Antibody Fv substitutions against a DUF2513 protein

The starting design was an antibody Fv modelled against a helical face of a DUF2513 domain-containing protein from Bacillota. All structures and binding changes here came from a computational model that scored predicted interfaces; none was measured.

Target sequence: MKLNINCVRDTLIALENMSSLEDGLTPKYLSIEDFENNQNTSKYSKKEIVYTLKKLKEGGLIIANFQYADNELYMATITELTYEGHQYLETISNSKIFDMAMNKLDELGSGVTLDILKALCTKLLKEKLGL

Starting Fv: VH: EVQLVQSGAEVKKPGASVKVSCKASGYTFTRSSFYWVRQAPGQGLEWIGEILGGSGITNFNEKFKSRATLTVDTSTSTAYLELSSLRSEDTAVYYCARSGKFVYWGQGTLVTVSS VL: DIQMTQSPSSLSASVGDRVTITCKASQNTFGFLAWFQQKPGKAPKGLIRSASELESGVPSRFSGSGSGTDFTLTISSLQPEDFATYYCQQFFSIPKTFGQGTKVEIK

Predicted structure:
């Protein structure tokens, strides 16, 4: 499966909105179903949501656990964005930066990884802000 | 098949402006980005700037930012480069290119700036 | 700006020779690297993108390799139509920049 950049952005936004301390100091434990039902991520298949969440965890952007039984996903718990996850989301929430990243990745073609996306978004932000 | 056809050669005096057109055919959507490159006689390629298809965002080489304007007319699938305050060192072949999964190039437009 | 340095500036070779051209970036390009071919009086033509991916219709004798800052274009068996100037380009950072070019001439 290839990383879907729209799904990455929408999943991070959904997590930020559902990951709440508004009701108390205890983190909410979120499931795959929470993302399947969220308005930002319901347009994606379960397979795509799971793939994206796993890559976001591997990339250090979210805190999550995935448990398997009989080579099938048995349970997933997603709790929050990491510090780096918040910084990344702030960058891609800028619609100009996101549009620029999408166009640049079309030029690249294949081989998109989360590290490439992170590097590209950081670079485009600096270029547009004069940094 | 995608084709980019540019406007004809131009002779300009210093201080004038030039507007080069680049018409895309075989692809009618504006989502592809257009960029411009020039090549002075006997020299290499120099990137001028780009206009992103979906958003219309422009990015420029700082060298040209104050003098260059990039536009796209989506109804005719035509990109434009306007370069003002021309100098003799602006004498070059100006190429448009359309980028996406593949890069397609126009045939080039010679702009000669002489007094 | 990311500066691109090609080596050599020119070379002479015979039909059938293996030709290697290198391109070095002043900063990491993250694989945003393309190669172009230009014949005299003609527009550039795309050969390779993403450092190693051949563009449609490009003969398999062309190959690209490298990552980060160091990249190589290889022509495994030079053909008469391959005598041209070759440019690398990074397209990660604004401004996009080209190498100075490598002219491949008949020996």
């Amino acid at each position: 499966m290839k990383l879907n950049i729209n799904c990455v952005r929408d999943t991070l936004i959904a997590l930020e909105n559902m990951s709440s301390l508004e009701d108390g100091l205890t983190p909410k434990y979120l499931s795959i179903e929470d993302f399947e039902n969220n308005q930002n991520t319901s347009k994606y298949s379960k397979k795509e949501i799971v793939y994206t969440l796993k890559k976001l965890k591997e990339g250090g952007l979210i805190i999550a656990n995935f448990q398997y039984a009989d080579n099938e996903l048995y349970m997933a718990t997603i709790t929050e964005l990491t510090y780096e996850g918040h910084q990344y989301l702030e960058t891609i929430s800028n619609s100009k930066i996101f549009d620029m990243a999408m166009n640049k990745l079309d030029e690249l073609g294949s081989g998109v990884t989360l590290d490439i996306l992170k590097a590209l978004c950081t670079k485009l932000l600096k270029e547009k802000l004069g940094l | 098949e995608v084709q980019l056809v540019q406007s004809g050669a131009e002779v300009k005096k210093p201080g004038a402006s030039v507007k080069v057109s680049c018409k895309a055919s075989g692809y009618t959507f504006t989502r592809s980005s257009f960029y411009w490159v020039r090549q002075a006689p006997g020299q290499g390629l120099e990137w001028i700037g780009e206009i992103l298809g979906g958003s219309g965002i422009t990015n420029f080489n700082e060298k040209f930012k104050s003098r260059a304007t990039l536009t796209v007319d989506t109804s005719t699938s035509t990109a434009y480069l306007e370069l003002s305050s021309l100098r003799s060192e602006d004498t070059a072949v100006y190429y448009c290119a359309r980028s996406g999964k593949f890069v397609y190039w126009g045939q080039g437009t010679l702009v000669t700036v002489s007094s | 700006d990311i500066q691109m340095t090609q080596s050599p500036s020119s070379l002479s070779a015979s039909v059938g020779d293996r030709v290697t051209i290198t391109c070095k970036a002043s900063q990491n390009t993250f694989g945003f690297l393309a190669w172009f071919q230009q014949k005299p009086g003609k527009a550039p033509k795309g050969l390779i993108r993403s450092a190693s991916e051949l563009e449609s219709g490009v003969p398999s004798r062309f190959s690209g390799s490298g990552s980060g800052t160091d990249f190589t274009l290889t022509i495994s068996s030079l053909q008469p139509e391959d005598f041209a100037t070759y440019y690398c380009q990074q397209f990660f950072s604004i401004p996009k920049t080209f190498g100075q070019g490598t002219k491949v001439e008949i020996k």

Numbering ran sequentially along each chain. Heavy-chain CDR-H2 lay over target Lys96, Met100 and Asn103 and reached Lys128, while light-chain phenylalanines covered a nonpolar patch that included target Leu108, Ile116, Ala119 and Leu120. Both chains met target Glu107. Each mutant was built on and compared with the parent sequence, meaning the best design up to that point.

1. Light-chain tyrosine went in place of Gln27, leucine in place of Gly31 and asparagine in place of Arg49. Gln27 and Gly31 had only grazed target Lys123 and Leu108, respectively, while framework Arg49 had rested on Glu107 and hydrogen-bonded to its backbone. The mutant scored far below the parent sequence. No reliable pose emerged; lost reach at 49 or crowding at 31 were possible causes.

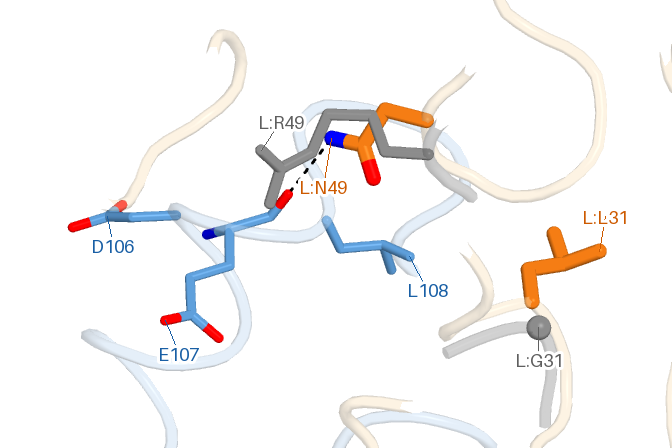
Light-chain Arg49 to asparagine and Gly31 to leucine near target Asp106, Glu107 and Leu108, with old side chains gray, new ones orange and target residues blue. Dashes in these pictures mark polar contacts in a single prediction; some don't hold up in repeat predictions, and the text doesn't count them.

2. The light chain received leucine in place of Phe30, tryptophan in place of Phe32 and arginine in place of Phe91. Phe30 had touched target Ala119, and Phe32 had covered Lys104, Leu108, Ile116 and Leu120. Phe91 had lain against Glu107 and Leu108, its backbone hydrogen-bonded to Lys104. The combination was predicted to be severely damaging. The model could not place the Fv with confidence, plausibly because the nonpolar cluster had been both reshaped and charged.

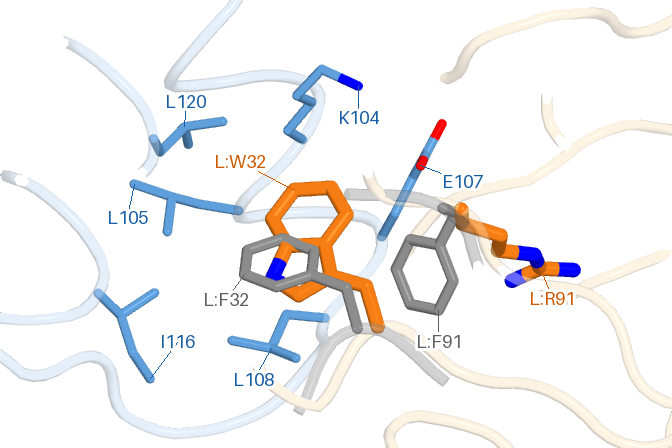
Light-chain Phe32 to tryptophan and Phe91 to arginine, with target Lys104, Leu105, Glu107, Leu108, Ile116 and Leu120.

3. Serine was put in place of heavy-chain Gly54, a CDR-H2 residue without steady target contact. This mutant was superior by the score and became the parent sequence. Ser54 made no steady contact either. Light-chain Ile94 shifted its packing from target Glu127 to Lys104, and heavy-chain Thr58 lost its backbone hydrogen bond to Lys128. These shifts did not explain the gain, though serine may have restrained the loop.

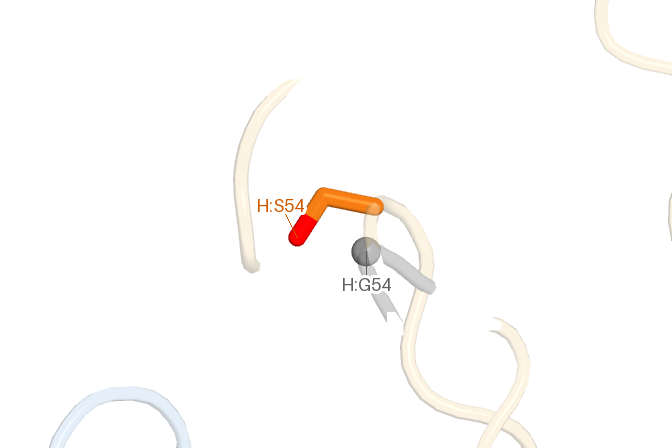
Heavy-chain Gly54 to serine, with no target residue near enough to draw.

4. Tyrosine went in place of both heavy-chain Phe34 and Leu52, with arginine in place of light-chain Lys96. Phe34 had lacked steady contact, Leu52 had rested on target Met100 and Asn103, and the lysine had formed a salt bridge with Glu107. The set was predicted to be advantageous and was carried forward as the parent sequence. Tyr34 stayed off the target, Tyr52 kept the leucine's partners, and Arg96 kept the bridge despite lying near positively charged target Lys104. Heavy-chain Arg31 gained contact with target Met102 and a salt bridge with Asp106, and the Thr58 bond returned. Heavy-chain Ser99 left target Glu107, and light-chain Gln27 lost a bond to Lys123. The broader ring at 52 may have seated the heavy chain better, but no substitution was isolated.

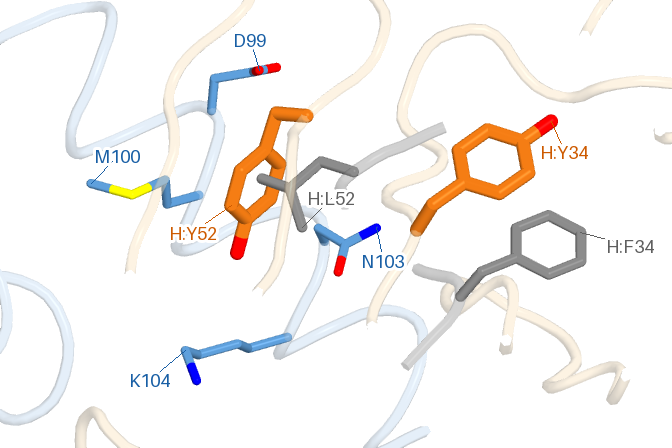
Heavy-chain Leu52 and Phe34 to tyrosine, with target Asp99, Met100, Asn103 and Lys104.

5. The heavy chain took tyrosine in place of Arg31, threonine in place of Ser33 and alanine in place of Ser99. All three old residues had hydrogen-bonded to target Asn103, with Arg31 also holding Met102 and Asp106. The result was greatly inferior by the score. Tyr31 and Thr33 only brushed the target, and Ala99 rested on Glu107. Heavy-chain Gly100 lost its backbone bond to Glu107. New bonds from heavy-chain Tyr35 and Glu50 apparently could not replace the Asn103 network and the Asp106 salt bridge.

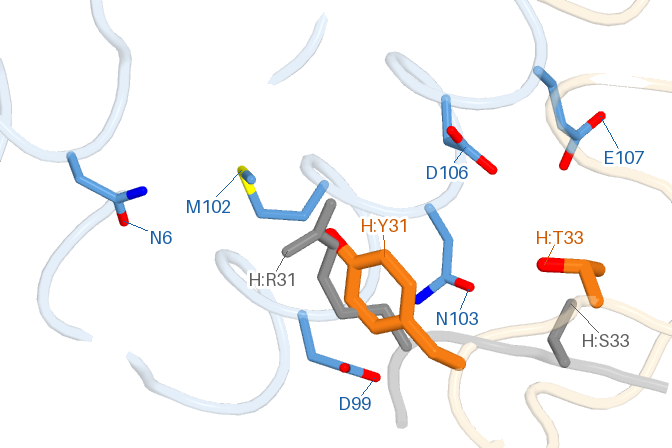
Heavy-chain Arg31 to tyrosine and Ser33 to threonine, with target Asn6, Asp99, Met102, Asn103, Asp106 and Glu107.

6. Arginine was tried in place of heavy-chain Lys101, which had lightly touched target Asp106 and Glu107 from CDR-H3. It scored far below the parent sequence. Arg101 skimmed Asp106 and Gly109, and light-chain Ile94 moved from target Leu124 to Glu127. Such small changes left the size of the drop unexplained.

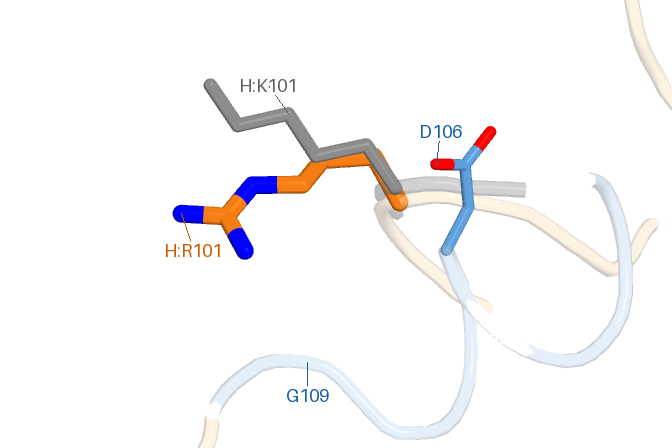
Heavy-chain Lys101 to arginine beside target Asp106 and Gly109.

7. Leucine went in place of light-chain Ser50, which had sat against target Leu108 from CDR-L2. The substitution was predicted to be highly damaging, and no dependable pose was found. Although leucine suited a nonpolar neighbour chemically, there was probably too little room for it.

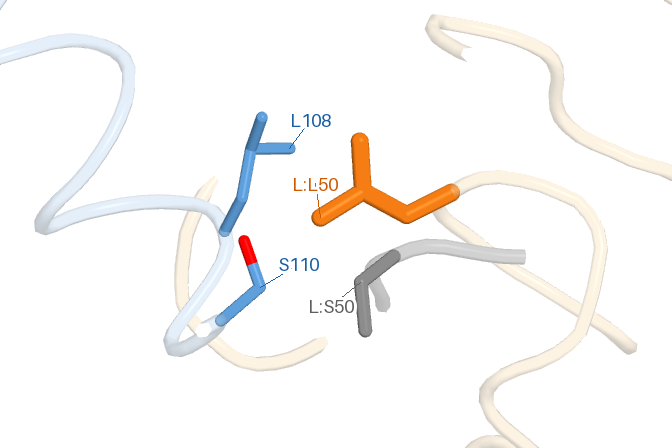
Light-chain Ser50 to leucine near target Leu108 and Ser110.

8. This mutant carried tyrosine in place of light-chain Phe91, the CDR-L3 ring against target Glu107 and Leu108. By the score it was far inferior. Its placement was uncertain, suggesting a closely fitted site that could not accommodate even an added hydroxyl.

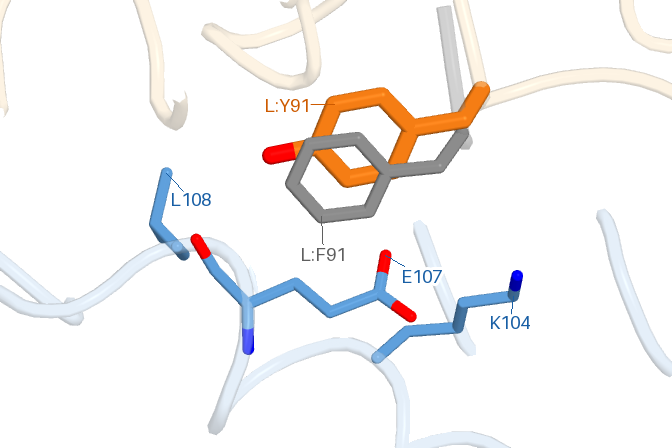
Light-chain Phe91 to tyrosine, with target Lys104, Glu107 and Leu108.

9. Histidine in place of heavy-chain Tyr52 accompanied light-chain isoleucine in place of Phe32 and lysine in place of Arg49. Tyr52 had covered target Met100 and Asn103, Phe32 the patch around Leu108, and Arg49 had bonded to the Glu107 backbone. The mutant scored below the parent sequence. It adopted a different pose, with His52 on target Asp70, Ile32 on Asn65, Gln67 and Met75, and Lys49 on Tyr74 and Met75. The smaller side chains together may have been unable to hold the original site.

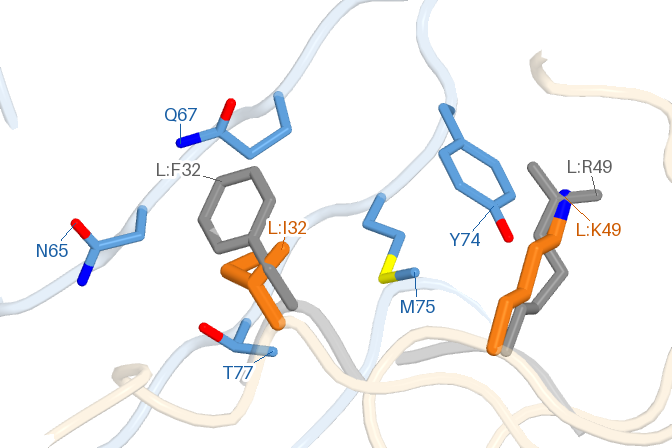
Light-chain Phe32 to isoleucine and Arg49 to lysine, with the old binder laid onto the new pose near target Asn65, Gln67, Tyr74, Met75 and Thr77.

10. Arginine went in place of heavy-chain Ser55, with light-chain tyrosine in place of Ser93 and lysine in place of Arg96. Ser55 had made no steady contact, Ser93 had hydrogen-bonded to target Glu127, and Arg96 had paired with Glu107. Severe damage was predicted, and the model settled on no trustworthy pose. Lysine at 96 had supported a pose earlier, so added bulk at 55 or 93 was the likelier cause.

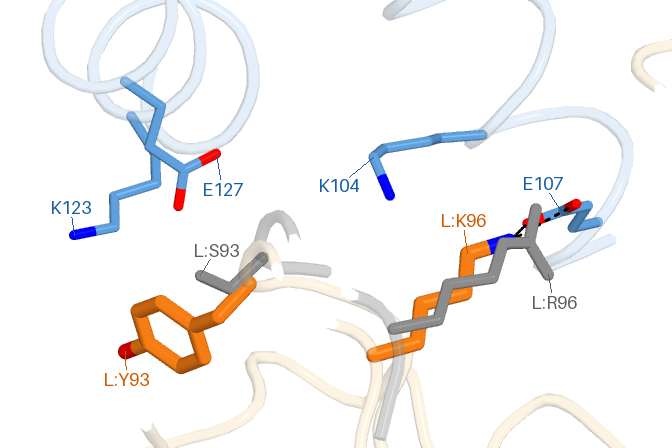
Light-chain Arg96 to lysine and Ser93 to tyrosine, with target Lys104, Glu107, Lys123 and Glu127.

11. The heavy-chain substitutions were leucine in place of Arg31, threonine in place of Ser54 and serine in place of Gly100. Arg31 had engaged target Met102, Asn103 and Asp106, Ser54 had no steady partner, and Gly100 had bonded backbone to backbone with Glu107. Together they scored far below the parent sequence. Leu31 and Thr54 stayed clear of the target, Ser100 only grazed Asp106 and Glu107, and heavy-chain Ser99 switched a hydrogen bond from Asn103 to Glu107. Losing the salt bridge and the glycine's close approach probably both contributed.

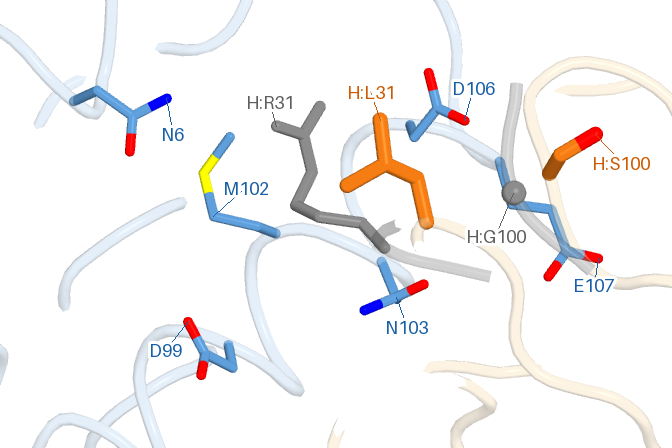
Heavy-chain Arg31 to leucine and Gly100 to serine, with target Asn6, Asp99, Met102, Asn103, Asp106 and Glu107.

12. Isoleucine was put in place of light-chain Phe91, which had packed against target Glu107 and Leu108 and bonded to Lys104 through its backbone. This proved greatly inferior by the score, with no confident placement. Taken with tyrosine, it implied that the site needed phenylalanine's flat, nonpolar shape, and that hydrophobicity alone was insufficient.

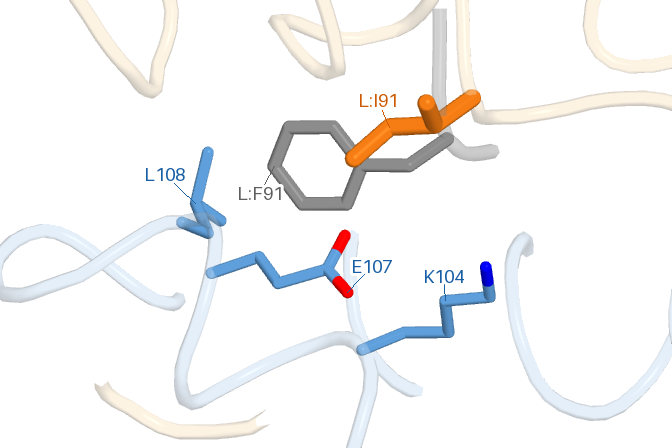
Light-chain Phe91 to isoleucine, with target Lys104, Glu107 and Leu108.

13. The heavy chain received threonine in place of Ser33, alanine in place of Ser99 and arginine in place of Lys101. Both serines had hydrogen-bonded to target Asn103, and the lysine had skimmed Asp106 and Glu107. The combination was predicted to be damaging. Thr33 bonded to Glu107, Ala99 rested against it, and Arg101 grazed Asp106. Heavy-chain Tyr35 gained bonds to target Lys104 and Glu107, while heavy-chain Arg31 and Gly100 lost their backbone bonds. Releasing Asn103 was a likely cost, though the drop was smaller than with Arg101 alone, so the effects did not simply add.

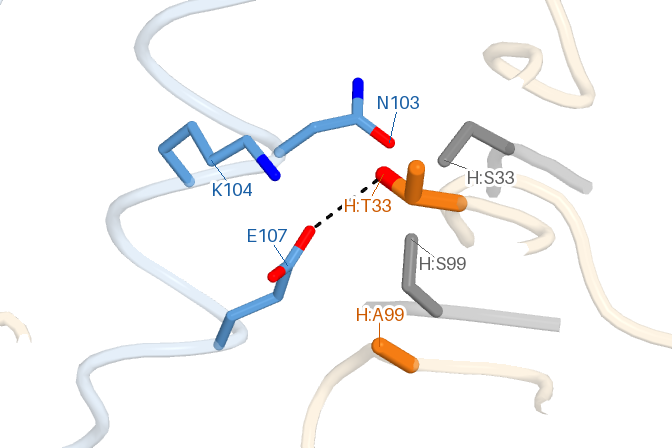
Heavy-chain Ser33 to threonine and Ser99 to alanine, with target Asn103, Lys104 and Glu107.

14. Heavy-chain phenylalanine in place of Asn59 and aspartate in place of Ser99 joined tryptophan in place of light-chain Phe30. The old residues had bonded to target Lys128, bonded to Asn103 and touched Ala119, respectively. The mutant was inferior by the score. Phe59 spread over target Met100, Glu127 and Lys128, and Trp30 over Asp115, Ile116 and Ala119, while the new aspartate sat against Glu107. Charge repulsion and lost hydrogen bonds may have outweighed the extra packing.

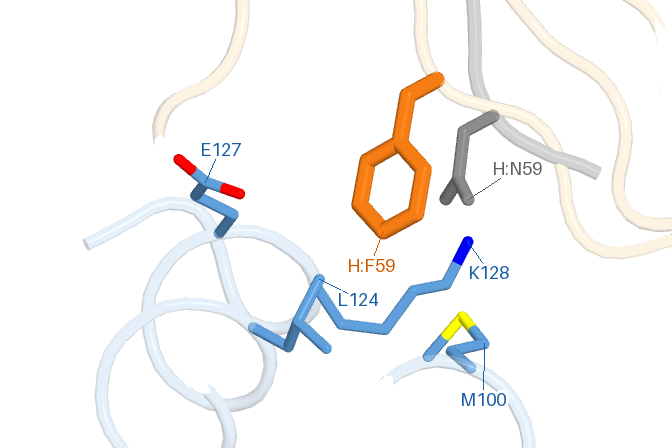
Heavy-chain Asn59 to phenylalanine, with target Met100, Leu124, Glu127 and Lys128.

15. Asparagine went in place of heavy-chain Ile57, which had leaned on target Lys96. It scored far below the parent sequence. Asn57 still touched that lysine, but heavy-chain Arg31 lost contact with target Met102. A polar amide was probably a poorer partner for the lysine's hydrocarbon stem, though the contacts hardly accounted for so large a fall.

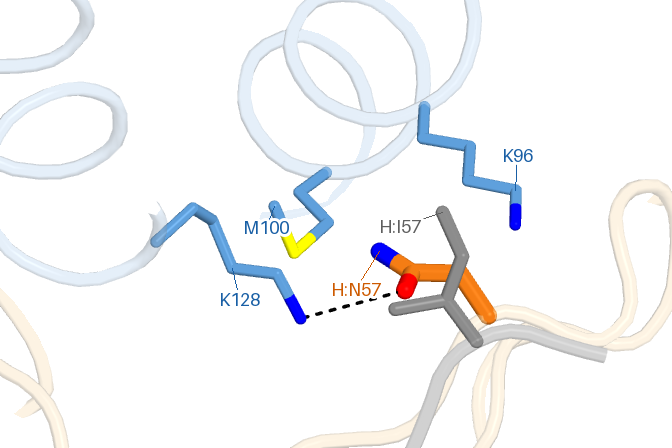
Heavy-chain Ile57 to asparagine, with target Lys96, Met100 and Lys128.

16. Alanine alone was put in place of heavy-chain Ser99, whose side chain and backbone had both hydrogen-bonded to target Asn103. The substitution was predicted to be damaging. Ala99 merely brushed Glu107, and heavy-chain Arg31 also lost its bond to Asn103, suggesting that the serine hydroxyl helped organize the surrounding network.

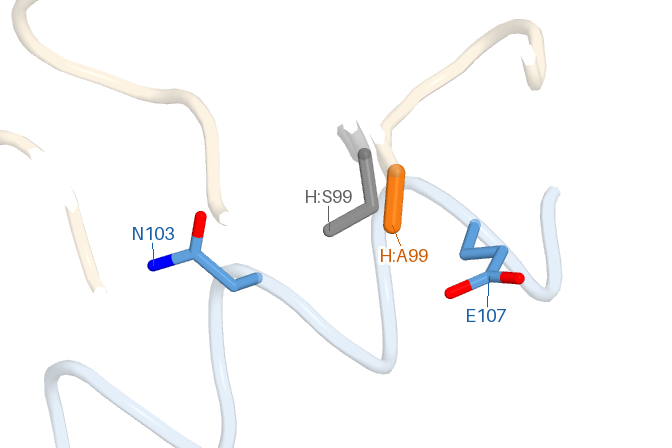
Heavy-chain Ser99 to alanine beside target Asn103 and Glu107.

The best design overall was mutant 4, carrying heavy-chain Tyr34, Tyr52 and Ser54 and light-chain Arg96. It scored far above the starting design, and its predicted interface was moderately confident.

Final Fv: VH: EVQLVQSGAEVKKPGASVKVSCKASGYTFTRSSYYWVRQAPGQGLEWIGEIYGSSGITNFNEKFKSRATLTVDTSTSTAYLELSSLRSEDTAVYYCARSGKFVYWGQGTLVTVSS VL: DIQMTQSPSSLSASVGDRVTITCKASQNTFGFLAWFQQKPGKAPKGLIRSASELESGVPSRFSGSGSGTDFTLTISSLQPEDFATYYCQQFFSIPRTFGQGTKVEIK

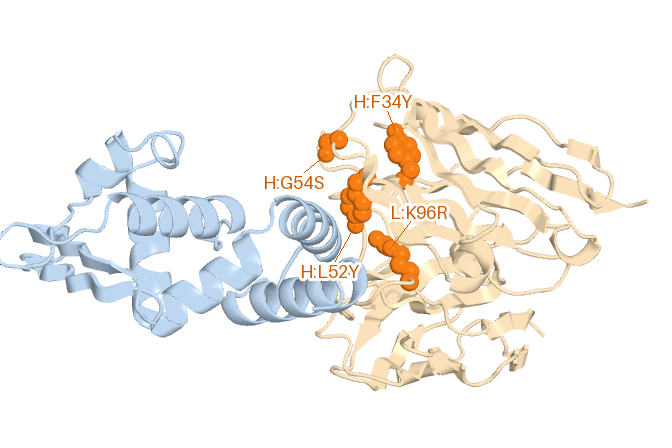
The whole final complex, with the target pale blue, the binder pale orange and side chains that differ from the start as orange spheres.

Against this target, the predictions favored nonpolar cover for the Leu108 patch next to polar partners for Asn103, Asp106 and Glu107. On the light chain, that meant phenylalanine at 91 and a small residue at 50. Light-chain Phe32 on the patch, and Arg49 and Arg96 at Glu107, also carried the interface, though they were varied only in combinations.

On the heavy chain, the predictions favored Ser99 for hydrogen bonding to target Asn103, nonpolar Ile57 against target Lys96, and, for unclear reasons, Ser54 and Lys101. Combined substitutions gave weaker support to heavy-chain Arg31 opposite Asp106, Ser33 at Asn103, Tyr52 over Met100 and glycine at 100. The changes to avoid were added bulk near target Leu108, lost hydrogen bonds to Asn103 and, probably, negative charge beside Glu107.